# A three-helix minibinder against a Phycisphaerae sigma factor

The starting design is a 66-residue minibinder with three helices. It lays the first two across an arginine-rich surface of its target, a sigma-70 family RNA polymerase sigma factor from Phycisphaerae, or possibly one domain of that protein.

Target sequence: MEFERFSSEVDLRRRRDSDFVDRLIRRADWLQGQDRELVLAMFDRSMSAAAISRMTGIPARQIRKRLRQLVTRLNDPRVAYVVAHHNSWNPTMKAIGQELFVHGRTMREVCQDLGLSLHCVRKNRDAIEAMALAQQHRARPSRTWRRTERGGA

Starting design: SSEFIEDSFDMIEEIAEDGDPSDINLFNMAMALIDNLLNKLGDKLSKEQIEKLYKLREKIRKKFGR

This is the structural model for those sequences.
Amino acid sequence: MEFERFSSEVDLRRRRDSDFVDRLIRRADWLQGQDRELVLAMFDRSMSAAAISRMTGIPARQIRKRLRQLVTRLNDPRVAYVVAHHNSWNPTMKAIGQELFVHGRTMREVCQDLGLSLHCVRKNRDAIEAMALAQQHRARPSRTWRRTERGGA
Amino acid sequence: SSEFIEDSFDMIEEIAEDGDPSDINLFNMAMALIDNLLNKLGDKLSKEQIEKLYKLREKIRKKFGR
Repeated sequence: MEFERFSSEVDLRRRRDSDFVDRLIRRADWLQGQDRELVLAMFDRSMSAAAISRMTGIPARQIRKRLRQLVTRLNDPRVAYVVAHHNSWNPTMKAIGQELFVHGRTMREVCQDLGLSLHCVRKNRDAIEAMALAQQHRARPSRTWRRTERGGA
Repeated sequence: SSEFIEDSFDMIEEIAEDGDPSDINLFNMAMALIDNLLNKLGDKLSKEQIEKLYKLREKIRKKFGR
């Protein structure tokens, strides 16, 4: 019936959605602690937020909210950039990139945990964002080039 | 279980109500949840729940411009 041309819309959607879930499960390895366990519990083990809530004592709505934040973070191109490149950076930039982008810490938490000034953390954040943005521009489909050069982030 | 089904509905509805329409990852999450319910648990859903999922899918597509 359907040869190799166009599968039903359901088949194409199913493949895309399966690839989405598989990507989340793989990228959960970027996370640590409870965040990693939440992603795996929901997407790999098919546990409800209600079940996770009973195990953790965290309200189910808060678990669902956290999972939405984690889904967004795991698919953030800046996060993927840090994961791909952090081993080539000096130790300070590597630590800042991992804490801010991969683990989702606030600027204040990073300053406190690493013993660094806000100026230092902000400078490294901005550099990482600029590099990630530059990579995104190189990977985009062809676009009309503008006379004014576009900087990084 | 019916608890998992209701939790999935809650998550889809929360994306429809509170999701940032510029965040394609929330759209993809909602579509994956809807497809999982329809394709894997469809025989456990009432007719009303199935109709609700189709309405939620269209609402989310409209909100996200897809």

Helix 1 of the binder presents acidic side chains to the target's Arg54, Arg61, Arg64 and Arg68. The following loop meets target Thr72, helix 2 runs from target Val71 and Asn75 past Phe20 to Asp17, and helix 3 comes near target Arg13.

Each trial makes one mutation in the current lead, the best design so far, and is compared with it. All structures, and every gain, loss or tie described here, are computed estimates rather than measurements.

## The edge of helix 2 and the start of helix 1

Trial 1 makes p.Met31Ser, and predicted binding is improved. Neither methionine nor serine keeps a steady contact with the target from this helix 2 position, so the contacts do not explain the gain. The Ser31 design becomes the current lead.

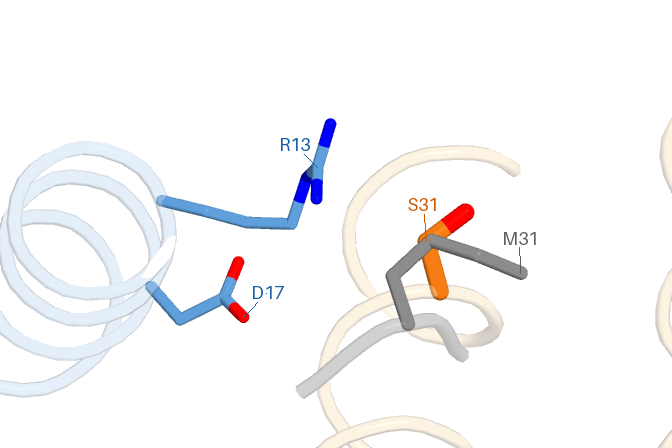
The p.Met31Ser site near target Arg13 and Asp17, with the old side chain in gray, the new one in orange and target residues in blue. Dashes in these pictures mark polar contacts in a single prediction; the text counts only contacts that most of the models share.

In trial 2, p.Glu3Gln sharply reduces predicted binding. The binder's Glu3 rests against target Ala50, hydrogen-bonds to Ser48 and forms a salt bridge with Arg54. Glutamine keeps the Ala50 contact but offers Arg54 only a neutral hydrogen bond and lets go of Ser48. Binder Met11 also leaves target Met42. Since the two side chains are nearly the same shape, the missing charge is the likely cause.

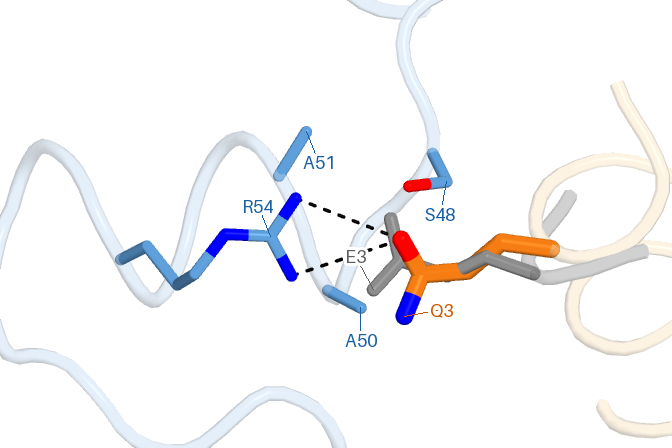
Close-up of p.Glu3Gln with target Ser48, Ala50, Ala51 and Arg54.

Next door, p.Phe4Met leaves predicted binding essentially unchanged in trial 3. The phenylalanine ring lies along the target loop of Ser46, Met47 and Ser48, whereas methionine reaches only Ser48. The contact between binder Met11 and target Met42 disappears again, this time without evident cost. The current lead keeps Phe4.

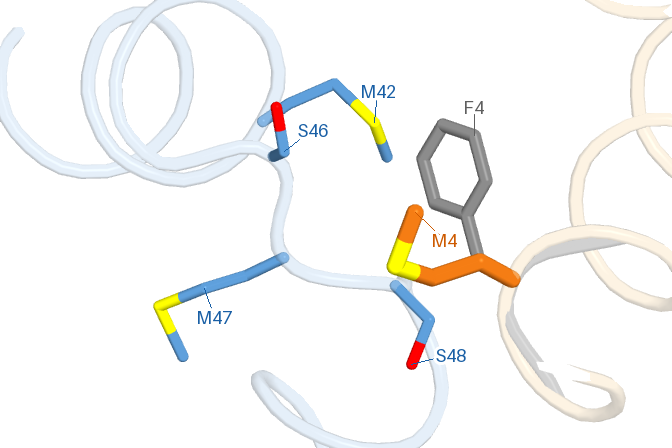
The p.Phe4Met mutation beside target Met42, Ser46, Met47 and Ser48.

Trial 4 tries p.Phe4Val, and predicted affinity again holds level. The short valine only grazes target Ser46 and Ser48. With both replacements tolerated, the ring's coverage of this loop seems to contribute little, though neither variant displaces the current lead.

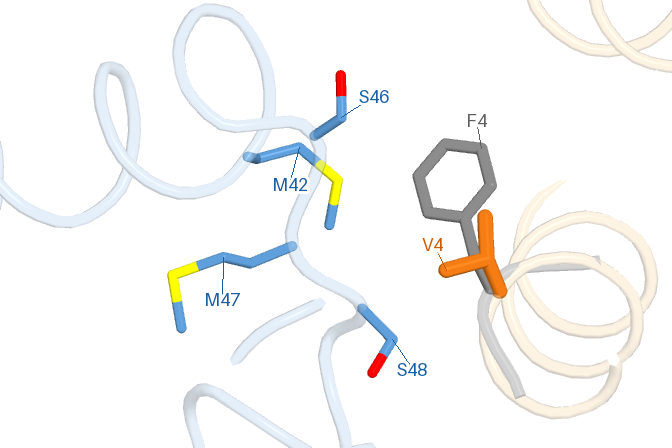
Position 4 in p.Phe4Val, shown with target Met42, Ser46, Met47 and Ser48.

## Across from the target's Val71, Arg64 and Phe20

With p.Asn25Ala in trial 5, predicted affinity rises substantially. Asn25, early in the binder's helix 2, lies against target Thr72 and Asn75. Alanine keeps Asn75 and trades Thr72 for the nonpolar Val71. A methyl group may fit here more snugly than an amide that is costly to strip of water, and alanine also favors helices. The gain comes even though binder Asp18 loses its salt bridge to target Arg61. The current lead now carries Ser31 and Ala25.

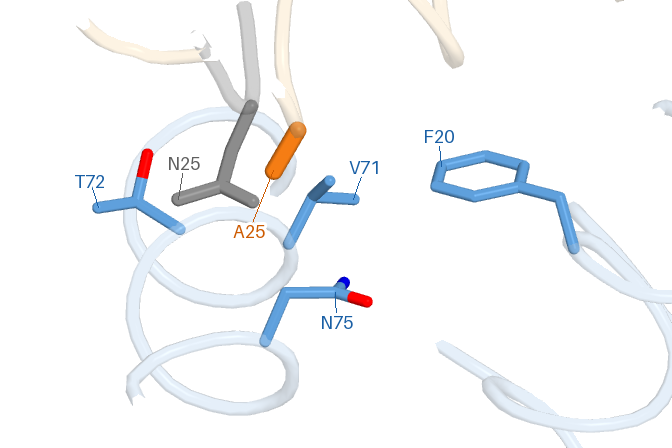
The p.Asn25Ala mutation among target Phe20, Val71, Thr72 and Asn75.

Trial 6, p.Asp10Ile, is expected neither to help nor to hurt. In the current lead, Asp10 on helix 1 touches target Arg64 without the salt bridge seen in the starting design, and isoleucine supplies similar contact. Elsewhere, binder Ser31 and Asn39 gain hydrogen bonds to target Asp17 and Arg14, respectively, while binder Ile15 loses touch with target Arg68. Asp10 stays.

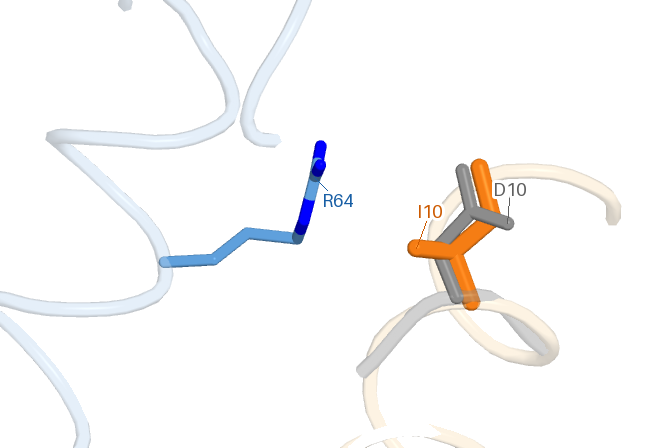
Close-up of p.Asp10Ile next to target Arg64.

Predicted binding is also about the same after p.Asn28Ser in trial 7. Both asparagine and the smaller serine sit against target Phe20 from helix 2, which suggests that the amide has no special role. The mutation is not carried forward.

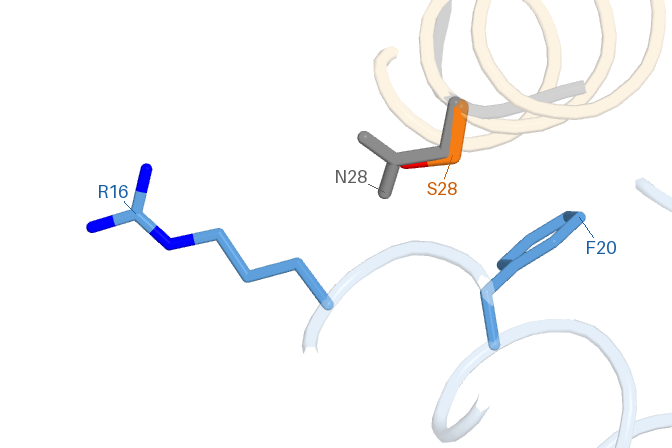
The p.Asn28Ser site with target Arg16 and Phe20.

## Around the target's Arg68 and Thr72

Trial 8 introduces p.Glu14Ile, and predicted affinity falls steeply. The binder's Glu14 reaches from helix 1 to form salt bridges with target Arg64 and Arg68, which isoleucine cannot do. The variant has no reliably modelled placement on the target, so its new contacts are unknown. Losing an acid shared by these arginines is a plausible explanation.

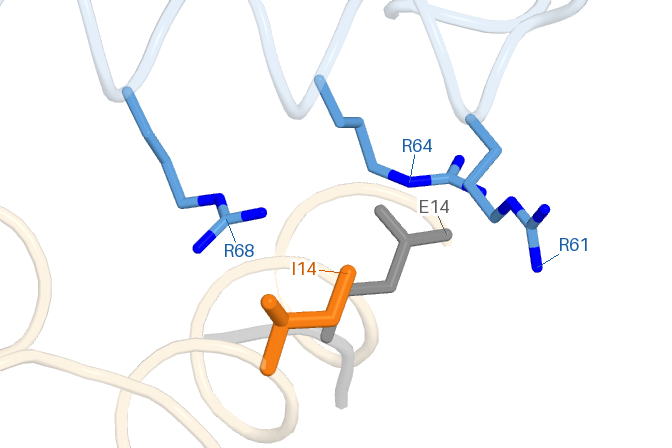
The site of p.Glu14Ile, with target Arg61, Arg64 and Arg68.

In trial 9, p.Ala25Val is expected to hurt badly. Valine keeps alanine's contacts with target Val71 and Asn75 and adds Thr72, but binder Asp23 no longer nestles against that threonine. Farther along, binder Ala32 picks up target Phe20. Both asparagine and valine fare much worse than alanine, so small size probably matters more here than hydrophobicity alone. Valine's branching is also less comfortable in a helix.

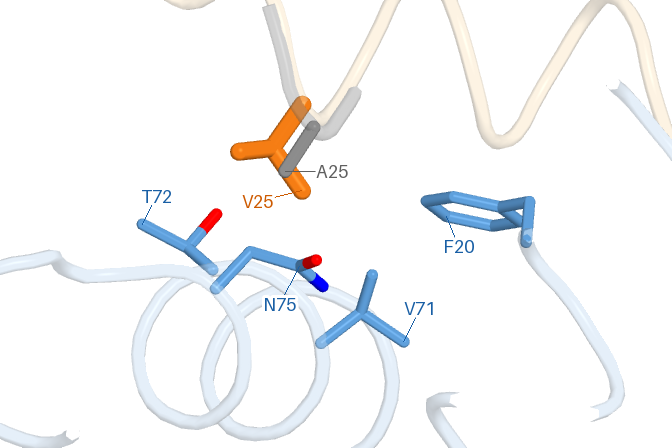
Position 25 in p.Ala25Val, alongside target Phe20, Val71, Thr72 and Asn75.

Trial 10 makes p.Leu26Ser, and predicted binding is greatly reduced. Leu26 on the binder's helix 2 leans against target Arg68, whose long hydrocarbon stem can make a good partner for a nonpolar side chain. Serine gives up that contact and merely brushes Thr72, probably leaving a gap where the leucine sits.

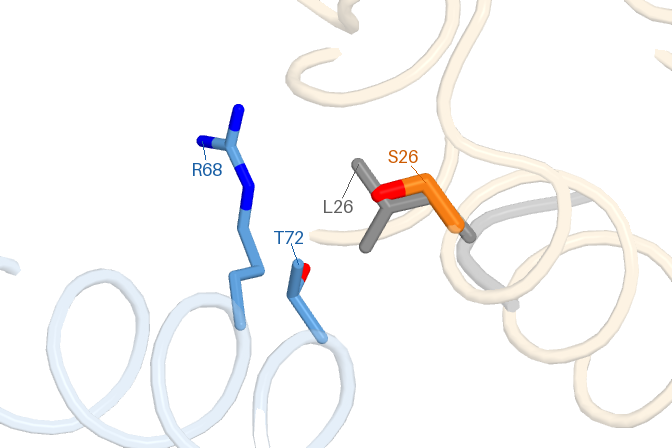
The p.Leu26Ser mutation with target Arg68 and Thr72.

Predicted affinity falls with p.Glu14Asp in trial 11, though less severely than with isoleucine. Aspartate retains the salt bridges to target Arg64 and Arg68, but it is one carbon shorter and loses glutamate's close packing against Arg64. Binder Ile15 also parts from Arg68. Together, the two variants suggest that charge does much of the work at position 14 and that reach adds to it.

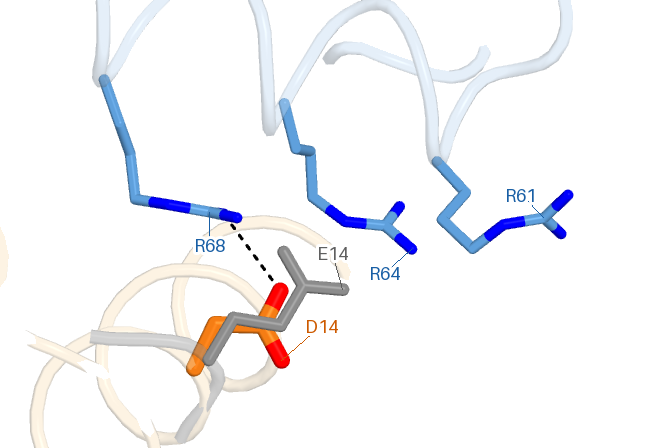
Close-up of p.Glu14Asp facing target Arg61, Arg64 and Arg68.

Trial 12, p.Leu26Trp, brings a large drop in predicted affinity. Tryptophan still meets target Arg68, but the binder shifts on the target. Along helix 1, Glu3 leaves target Ala50, Asp7 stops resting against Ala49, and Glu14 loses its salt bridge to Arg64. Serine appears too small for this site and tryptophan too bulky, so the current lead keeps Leu26.

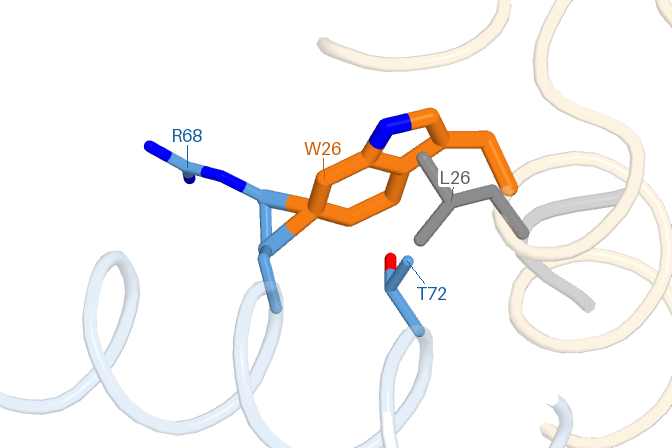
The p.Leu26Trp mutation beside target Arg68 and Thr72.

## Polar side chains along the binding face

In trial 13, p.Glu3Lys reduces predicted binding by a wide margin. Glutamate's links to target Ser48, Ala50 and Arg54 give way to a faint touch on Ser48, and a new hydrogen bond from binder Ser31 to target Asp17 does not compensate. Lysine may be repelled by Arg54, but neutral glutamine also costs a great deal, so the simplest reading is that this position needs a negative charge.

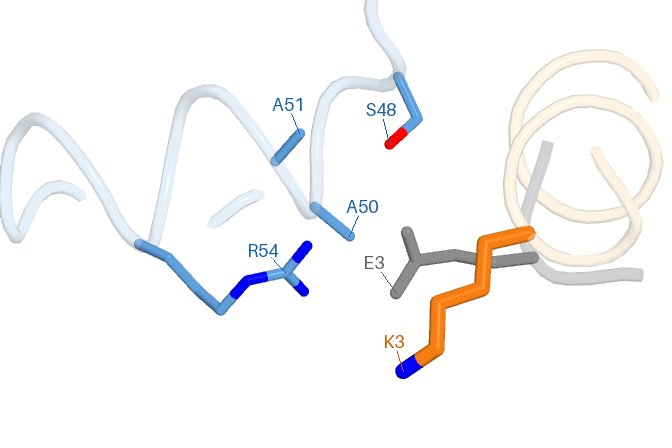
Position 3 in p.Glu3Lys, with target Ser48, Ala50, Ala51 and Arg54.

Trial 14 tests p.Asn28Lys, with no real change in predicted binding. Lysine maintains the contact with target Phe20, while bringing its positive charge close to target Arg23 without apparent penalty. Asparagine, serine and lysine all perform similarly, so the position seems permissive. Asn28 remains.

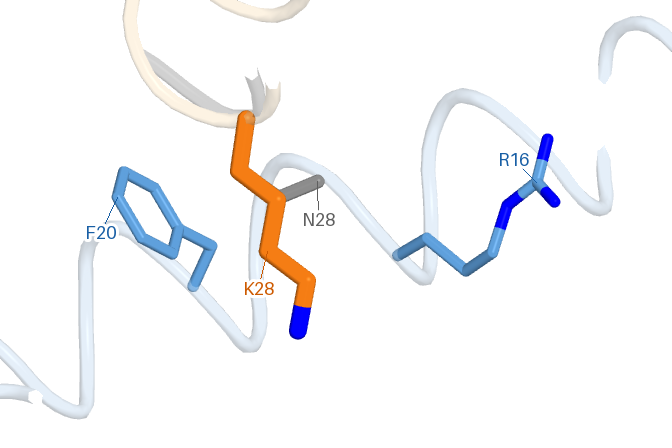
The p.Asn28Lys site shown with target Arg16 and Phe20.

Predicted affinity falls sharply when trial 15 makes p.Asp7Leu. The binder's Asp7 tucks against target Ser48 and Ala49, accepts a hydrogen bond from the Ala49 backbone and forms a salt bridge with Arg64. Leucine can make neither polar bond, and the modelling yields no trustworthy arrangement for this variant. The aspartate probably anchors helix 1 by tying two separate stretches of the target to one side chain.

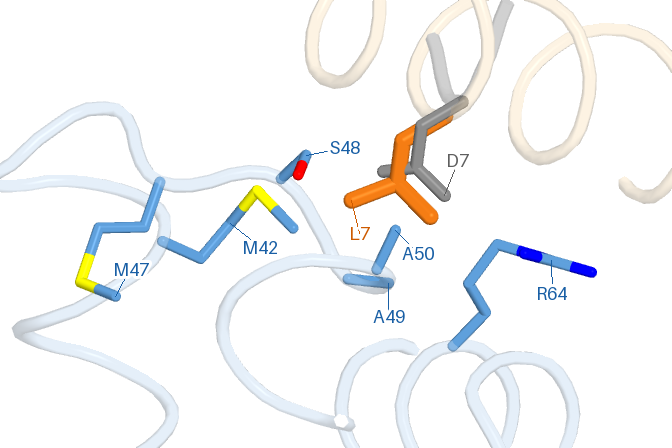
The p.Asp7Leu variant laid onto the earlier design's pose, with target Met42, Met47, Ser48, Ala49, Ala50 and Arg64.

Trial 16, p.Asp23Ala, is expected to hurt. From the loop before helix 2, the binder's Asp23 sits against target Thr72 and hydrogen-bonds to it. Alanine cannot make that side-chain bond and hardly reaches the threonine, which likely accounts for the decline. Binder Phe4 also loses contact with target Met47.

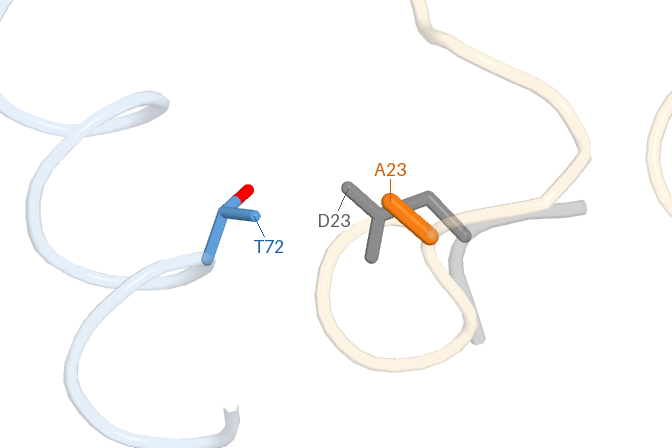
Close-up of p.Asp23Ala with target Thr72.

With p.Asp10Gln in trial 17, predicted binding is effectively unchanged. Glutamine lies against target Arg64 as aspartate does. Binder Asn39 gains contact with target Arg14, while binder Ile15 loses Arg68. As with isoleucine, removing this charge has little effect, perhaps because Asp7 and Glu14 already pair with Arg64. The current lead is retained.

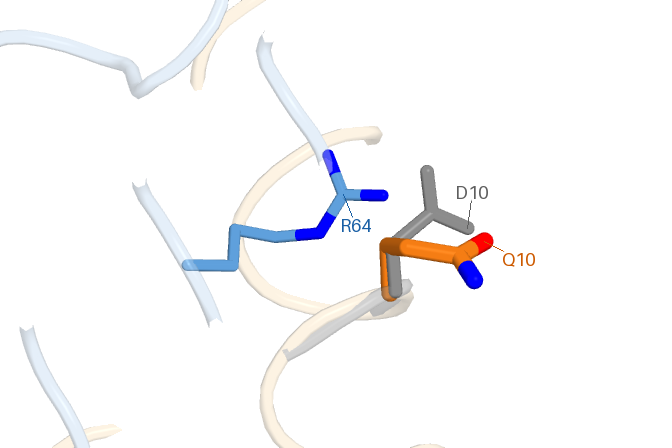
The p.Asp10Gln mutation next to target Arg64.

In trial 18, p.Arg57Lys leaves predicted affinity about where it is. The binder's Arg57, on helix 3, puts a positive charge near target Arg13, and lysine does the same. Any repulsion therefore persists, and the trial does not tell us whether removing the charge would help. Arg57 stays.

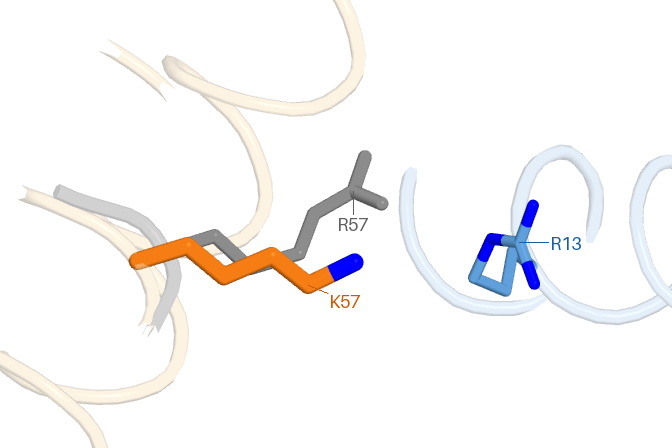
The p.Arg57Lys site near target Arg13.

## What this target wants from a binder

The best design overall is p.Asn25Ala + p.Met31Ser, reached in trial 5. Its predicted binding is much improved over the start, and its interface is modelled with confidence.

Final design: SSEFIEDSFDMIEEIAEDGDPSDIALFNMASALIDNLLNKLGDKLSKEQIEKLYKLREKIRKKFGR

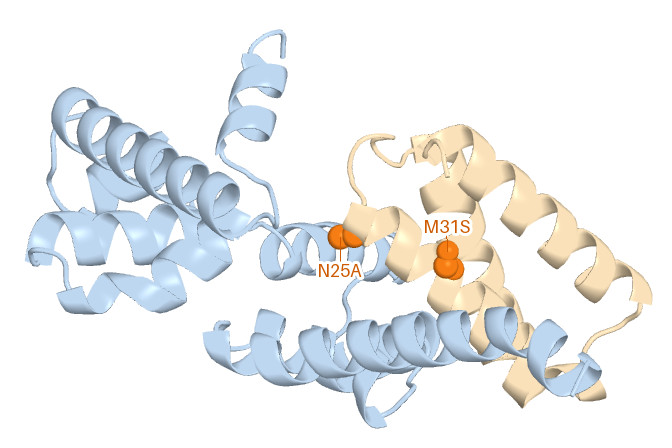
The whole final complex, with the target in pale blue, the binder in pale orange and the side chains that differ from the start as orange spheres.

The predictions favor well-placed acids on helix 1: Glu3 for target Arg54 and Ser48, Asp7 for target Arg64 and the Ala49 backbone, and Glu14 for target Arg64 and Arg68. In the loop, they favor keeping Asp23 as a hydrogen-bond partner for target Thr72.

On helix 2, they favor side chains of the proper size: a small alanine at 25 against target Val71 and Asn75, and a medium, nonpolar leucine at 26 against target Arg68. Serine is preferred to methionine at 31, for reasons the contacts leave open.

Binder positions 4, 10 and 28 touch the target yet tolerate the replacements tried, and position 57 accepts either arginine or lysine. The changes to avoid, according to these predictions, are removing the charge at 3, 7 or 14, shortening Glu14, giving up the hydrogen bond at 23, enlarging Ala25, and making Leu26 much smaller or much bulkier.